# Side chain by side chain: a minibinder for a phage tail protein

The target is a phage tail protein.

Target sequence: MYKIIISVNNNEEVWTLPHCPPDFPIPQPEQHHETYEGLSRDYRRIGPLGLRHMEWTALLPVHRYPFMPSEASADGWAYVDFFDRWRDKKMPFRLIVLDSKGAARLNMPVTVNSFDVTVRKNGDLEYSIAVTEYRFIT

Starting minibinder: STFTPDEARKGIASFRREGFDDHTTFRALVHKSKKFLRNGNITPEEARAIFRVLAEAYPEDAEAYLRNQ

Computed backbone of the complex, before any changes:
Amino acid sequence: MYKIIISVNNNEEVWTLPHCPPDFPIPQPEQHHETYEGLSRDYRRIGPLGLRHMEWTALLPVHRYPFMPSEASADGWAYVDFFDRWRDKKMPFRLIVLDSKGAARLNMPVTVNSFDVTVRKNGDLEYSIAVTEYRFIT
Amino acid sequence: STFTPDEARKGIASFRREGFDDHTTFRALVHKSKKFLRNGNITPEEARAIFRVLAEAYPEDAEAYLRNQ
Repeated sequence: MYKIIISVNNNEEVWTLPHCPPDFPIPQPEQHHETYEGLSRDYRRIGPLGLRHMEWTALLPVHRYPFMPSEASADGWAYVDFFDRWRDKKMPFRLIVLDSKGAARLNMPVTVNSFDVTVRKNGDLEYSIAVTEYRFIT
Repeated sequence: STFTPDEARKGIASFRREGFDDHTTFRALVHKSKKFLRNGNITPEEARAIFRVLAEAYPEDAEAYLRNQ
């Protein structure tokens, strides 16, 4: 089973998400090439890779379930507090997706465009999140 | 839209009627208040007034919440 890990501020906090949706998207960036007309032929300039975008919906349980990684918390509100705390501090997050062998299939800084939570009848939380790749200015 | 201390009291009644426990009720209404504050729908003063209503109703949850700030 794959794992989703969110960290912030050089691993000051590291959280494994408790629920991995079955169709988790691995984004591919667009490449922004240019084409321009010359006197006798067209020319193509290879351009930069764009920013990646992704969104998903999943659970933040307040009970422990067999599907949860052992390192994941069964305190769904602690995850809400984590996102609120670091979004309020205007810090980028790091999104890491590990396959079943522990290899990173995604490892990138992101910003959170939106984070929305609803409460299910049994007290478990559902959330939706949208993120965009962040590139540090050097 | 708006979120006021009276709406927080109605929210408590609504969550209790739906069968949610005290901790879930408290955290859900605190979360709503923070969302409205973040979106500019209420002021910090209004958010504090809402929190006072929630803390009066749920003093242990409020103390635990503030301790974990």

All structures and binding effects described here are computed predictions, and none has been measured.

## Helix 2 and the target's W77 and V119

What happens when binder helix 2 takes T to W at position 24 and R to M at position 27? Predicted affinity falls sharply. Originally, T24 rests against target V119, while R27 lies on target W77 and forms a salt bridge with D81. The variant cannot be placed reliably, so its contacts are unknown.

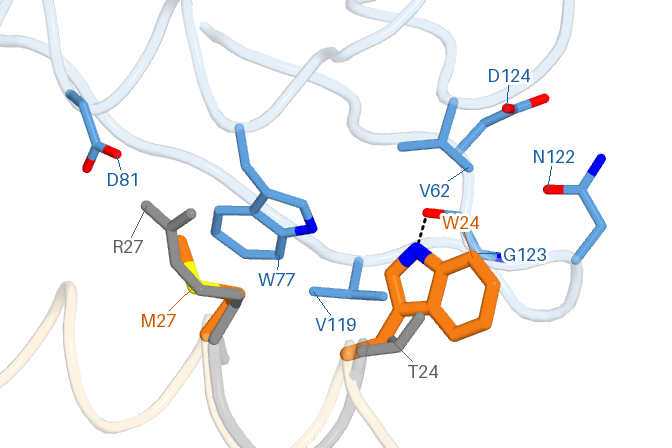
T to W at position 24 and R to M at position 27, with old side chains gray, new ones orange, and target residues, including W77, D81 and V119, blue. Only one of the repeated predictions is pictured each time, with dashes for its possible hydrogen bonds; the discussion ignores those that don't recur across predictions.

How does T to W at position 24 fare with K to R at position 10? The modelled interface deteriorates. Binder K10, in helix 1, has no lasting target contact to lose, and no dependable pose emerges to explain the decline.

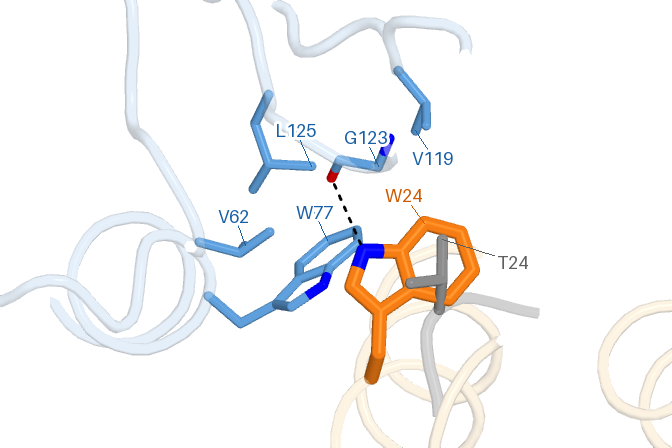
T to W at position 24, near target V62, W77 and V119.

And T to W at position 24 with A to Q at position 47, in helix 3? This pair is predicted to be strongly deleterious. Binder A47 also lacks a steady target partner, and the variant's placement is uncertain.

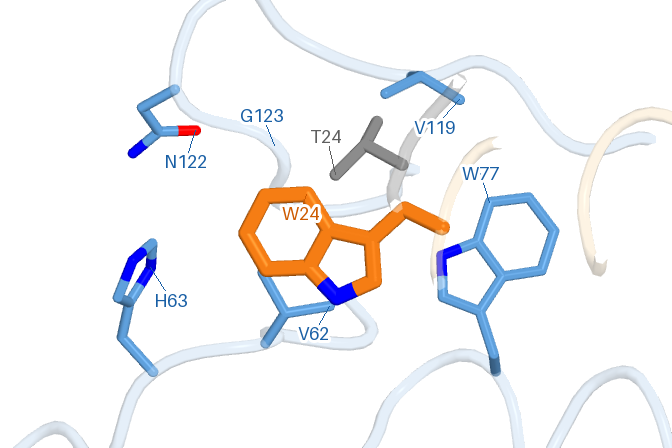
T to W at position 24, with target V62, W77, V119 and G123.

What about R to G at position 27 with A to I at position 28? Predicted affinity falls steeply, leaving no trustworthy pose. Glycine removes the side chain that meets target W77 and D81, and may loosen the helix. Isoleucine adds bulk where binder A28 only grazes target W77 and V119. Either could be responsible.

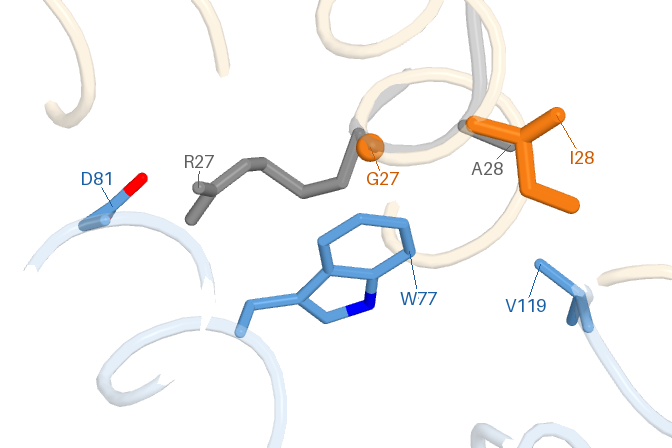
R to G at position 27 and A to I at position 28, overlaid on the earlier pose near target W77, D81 and V119.

What comes of T to W at position 24 with D to E at position 61, in helix 4? Predicted affinity rises, and this variant replaces the starting design as the current lead. Where threonine reaches only target V119, tryptophan spans V62, W77, V119 and G123 and hydrogen bonds to the G123 backbone. Its broad ring and NH donor plausibly suit this largely nonpolar patch.

Nearby, binder H23 gains packing and a hydrogen bond with target D75, binder F20 shifts from target V119 and R120 toward G123, and binder E18 loses its salt bridge to target K121. Position 61 makes no steady contact before or after. Still, tryptophan cannot take sole credit, since it loses in three other pairings.

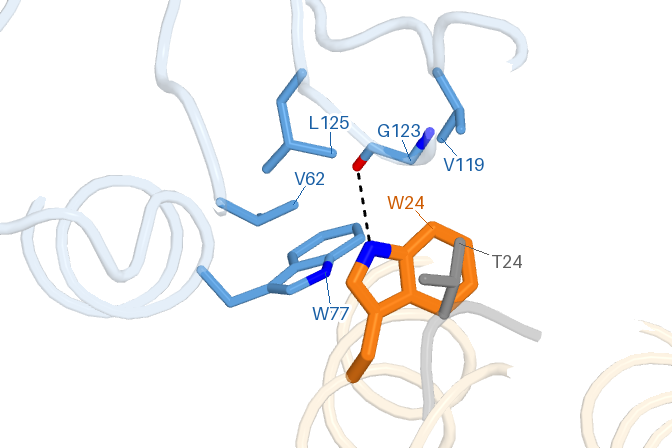
T to W at position 24, beside target V62, W77, V119 and G123.

## Along helix 2 and its neighboring loop

How does the current lead respond to F to W at position 20 and K to R at position 34? The modelled interface deteriorates badly. The binder's loop residue F20 sits against target G123, while K34 in helix 2 touches target D84 and pairs with D88. Both substitutions keep the general chemistry, so size or shape may matter, though there is no reliable pose to check.

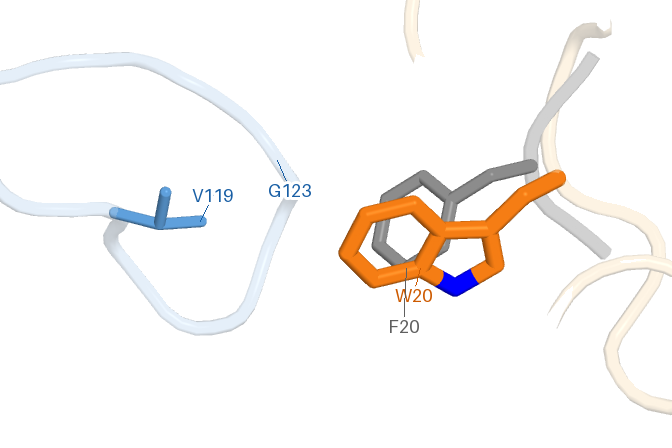
F to W at position 20, superimposed on the earlier pose near target V119 and G123.

What if W to D at position 24 accompanies R to H at position 27? The combination is computed to be highly unfavorable, with no clear binding mode. Aspartate puts a small, charged group where tryptophan covers target V62, W77 and V119. Histidine, shorter than arginine and mostly neutral, is unlikely to keep the salt bridge to target D81.

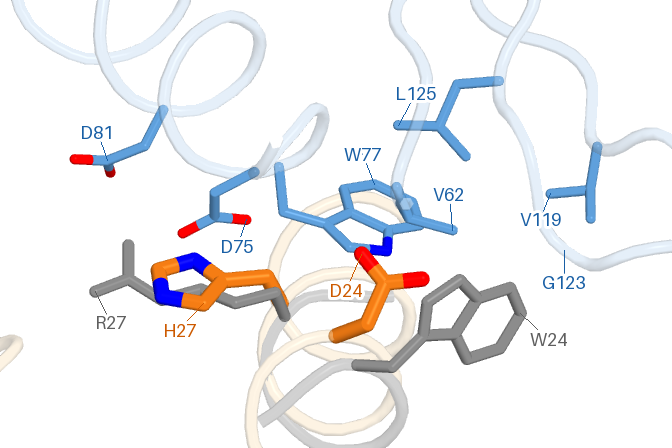
W to D at position 24 and R to H at position 27, overlaid on the earlier pose near target V62, W77, D81 and V119.

What does H to V at position 23 do alone? Predicted affinity falls a long way, and the pose becomes uncertain. Binder H23 leans on target D75 and hydrogen bonds to it. Valine's side chain cannot make that bond and is less suited to a helix, either of which could explain the loss.

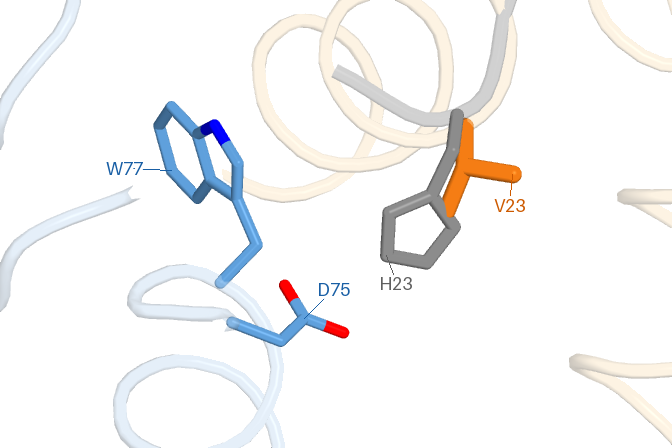
H to V at position 23, placed on the earlier pose beside target D75 and W77.

Farther along helix 2, what follows from K to L at position 34 and R to K at position 38? This trial is predicted to be severely deleterious. In the current lead, K34 forms a salt bridge with target D88, and R38 with both D84 and D88, despite the target's positive R87 nearby. The new contacts are unresolved, but removing one charge and shortening the other's reach probably suits this acidic patch poorly.

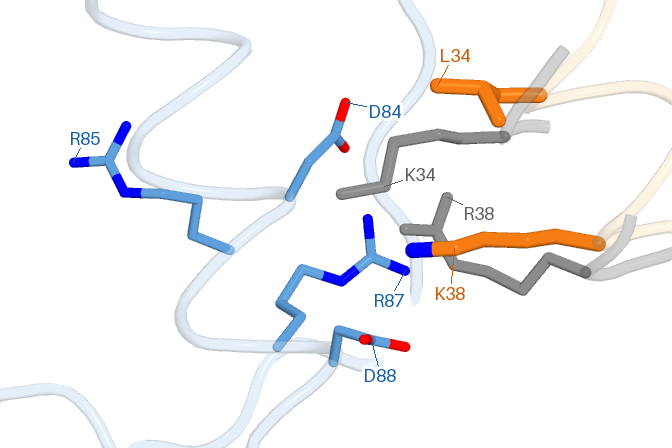
K to L at position 34 and R to K at position 38, with target D84, R85, R87 and D88.

How about W to D at position 24 with H to A at position 31? The modelled interface deteriorates greatly, and no convincing pose remains. Besides the tryptophan, the binder gives up a histidine that fits against target W77 and V80 and hydrogen bonds to D84. Losing both rings likely strips away much of the packing.

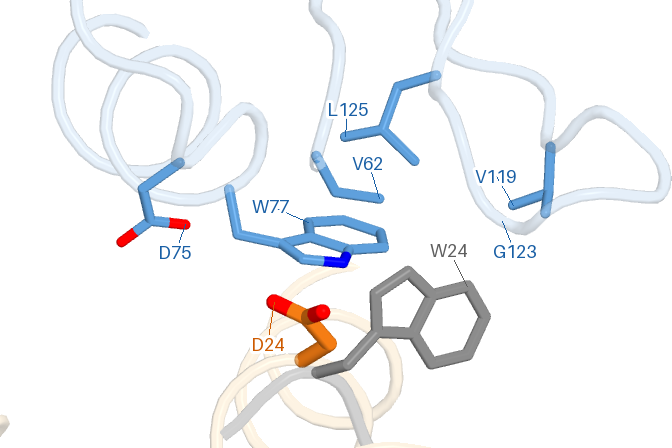
W to D at position 24, overlaid on the earlier pose near target V62, W77 and V119.

Where do R to K at position 38 and Q to E at position 69 take the design? Predicted affinity falls markedly, with no secure placement. Lysine may not span target D84 and D88 as arginine does. The binder's terminal Q69 rests on target R85, where glutamate might seem attractive, but the surrounding target helix is acidic. The two effects cannot be separated.

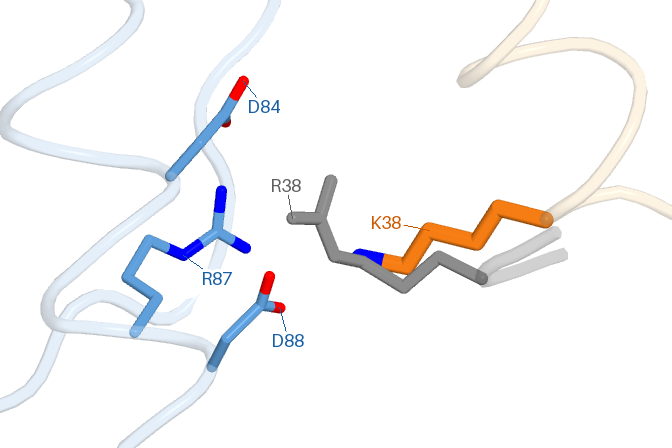
R to K at position 38, near target D84, R87 and D88.

What is the effect of R to K at position 27 with K to E at position 34? It is computed to be very unfavorable, and the new contacts cannot be trusted. Lysine retains the positive charge facing target D81, whereas glutamate reverses the charge facing target D84 and D88. Repulsion there is a reasonable guess.

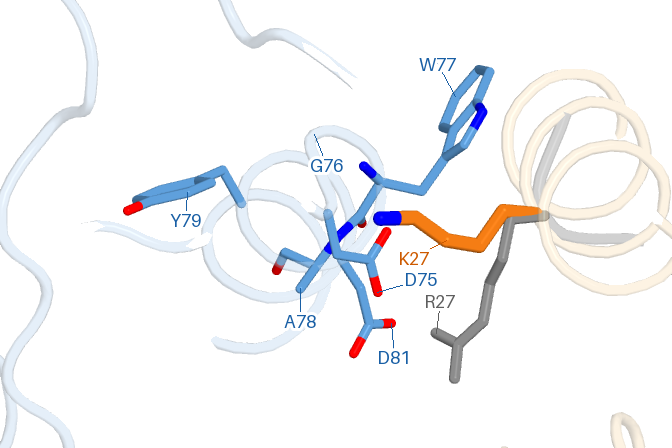
R to K at position 27, superimposed on the earlier pose near target D75, W77 and D81.

How do A to L at position 28 and R to P at position 38 fare? The modelled interface deteriorates severely, leaving the pose in doubt. Leucine may crowd target W77, against which binder A28 now fits. Proline removes the charge that pairs with target D84 and D88, and may distort the helix.

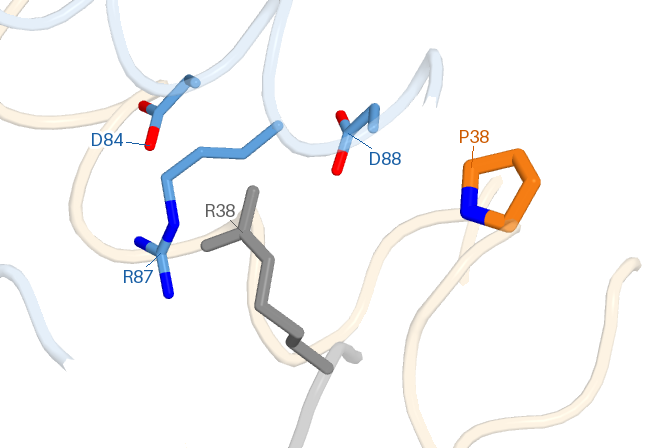
R to P at position 38, laid over the earlier pose near target D84, R87 and D88.

## Helices 2 and 4, around target D81 and beyond

What happens in helix 4 with Y to F at position 65 and N to W at position 68? Predicted affinity falls substantially. Binder Y65 just brushes target D81, and binder N68 hydrogen bonds to it. The variant has no dependable pose, but losing a hydroxyl and trading a small amide for a bulky ring may leave that aspartate poorly partnered.

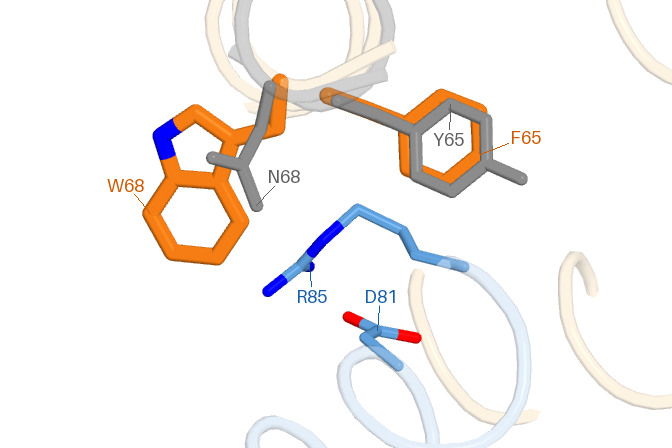
Y to F at position 65 and N to W at position 68, with target D81 and R85.

What does R to M at position 27 do by itself? The substitution is predicted to be beneficial and joins the current lead. Arginine's salt bridge to target D81 disappears, while methionine lies against both W77 and D81. A flexible, nonpolar chain may fit beside the target's tryptophan well enough to outweigh that loss. This design differs from the first trial's poor performer only by having E61 instead of D61, a dependence the contacts do not explain.

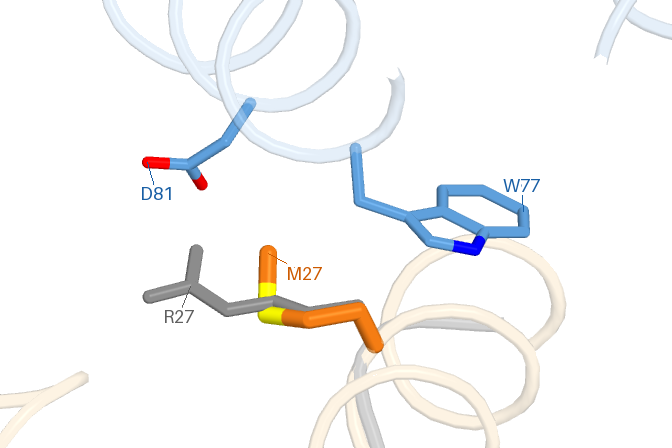
R to M at position 27, beside target W77 and D81.

What about T to I at position 25, in helix 2, with E to K at position 60, in helix 4? The modelled interface improves, and both substitutions are kept. Neither position steadily contacts the target before or after. Elsewhere, binder K34 gains a salt bridge to target D84, binder H31 loses its hydrogen bond to that residue, and binder R38 no longer sits close to target R87. The benefit may be indirect and cannot be assigned to either substitution.

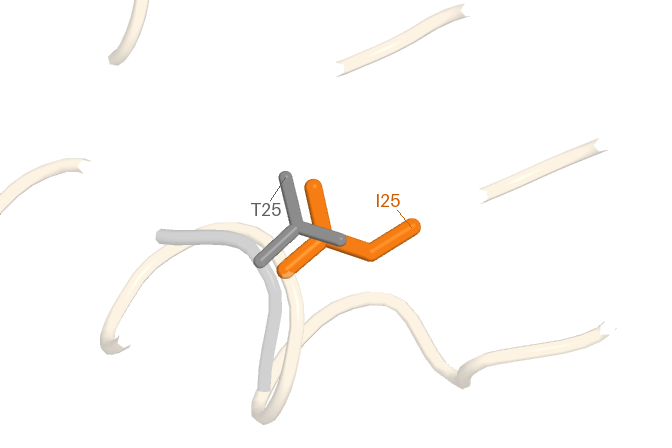
T to I at position 25, with no target residue close enough to be drawn.

## The whole interface

The best design overall carries W24, I25, M27, K60 and E61. Its interface is modelled with confidence, and its predicted affinity is far above that of the starting design.

Final sequence: STFTPDEARKGIASFRREGFDDHWIFMALVHKSKKFLRNGNITPEEARAIFRVLAEAYPKEAEAYLRNQ

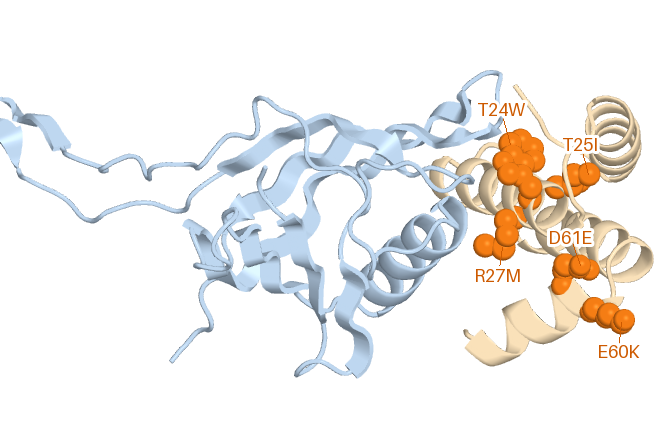
The final complex, with the target pale blue, the binder pale orange and side chains that differ from the start as orange spheres.

The predictions favor a binder that covers the nonpolar surface around target W77. Binder W24 supplies a large ring that also reaches target V62, V119 and the G123 backbone. Flexible M27, small A28 and the H31 ring complete the binder's packing around W77, with F20 against target G123.

They also favor polar partners for the target's aspartates: binder H23 for D75, binder N68 and Q69 for D81, and the binder's positive K34 and R38 for the patch formed by D84 and D88.

Changes to avoid include valine at binder position 23 and, on the weaker evidence of paired substitutions, acids at 24 or 34, extra bulk at 20, 28 or 68, and lysine or proline at 38. Keep W24 and M27 together with E61, since their predicted gains appear only in designs that carry it.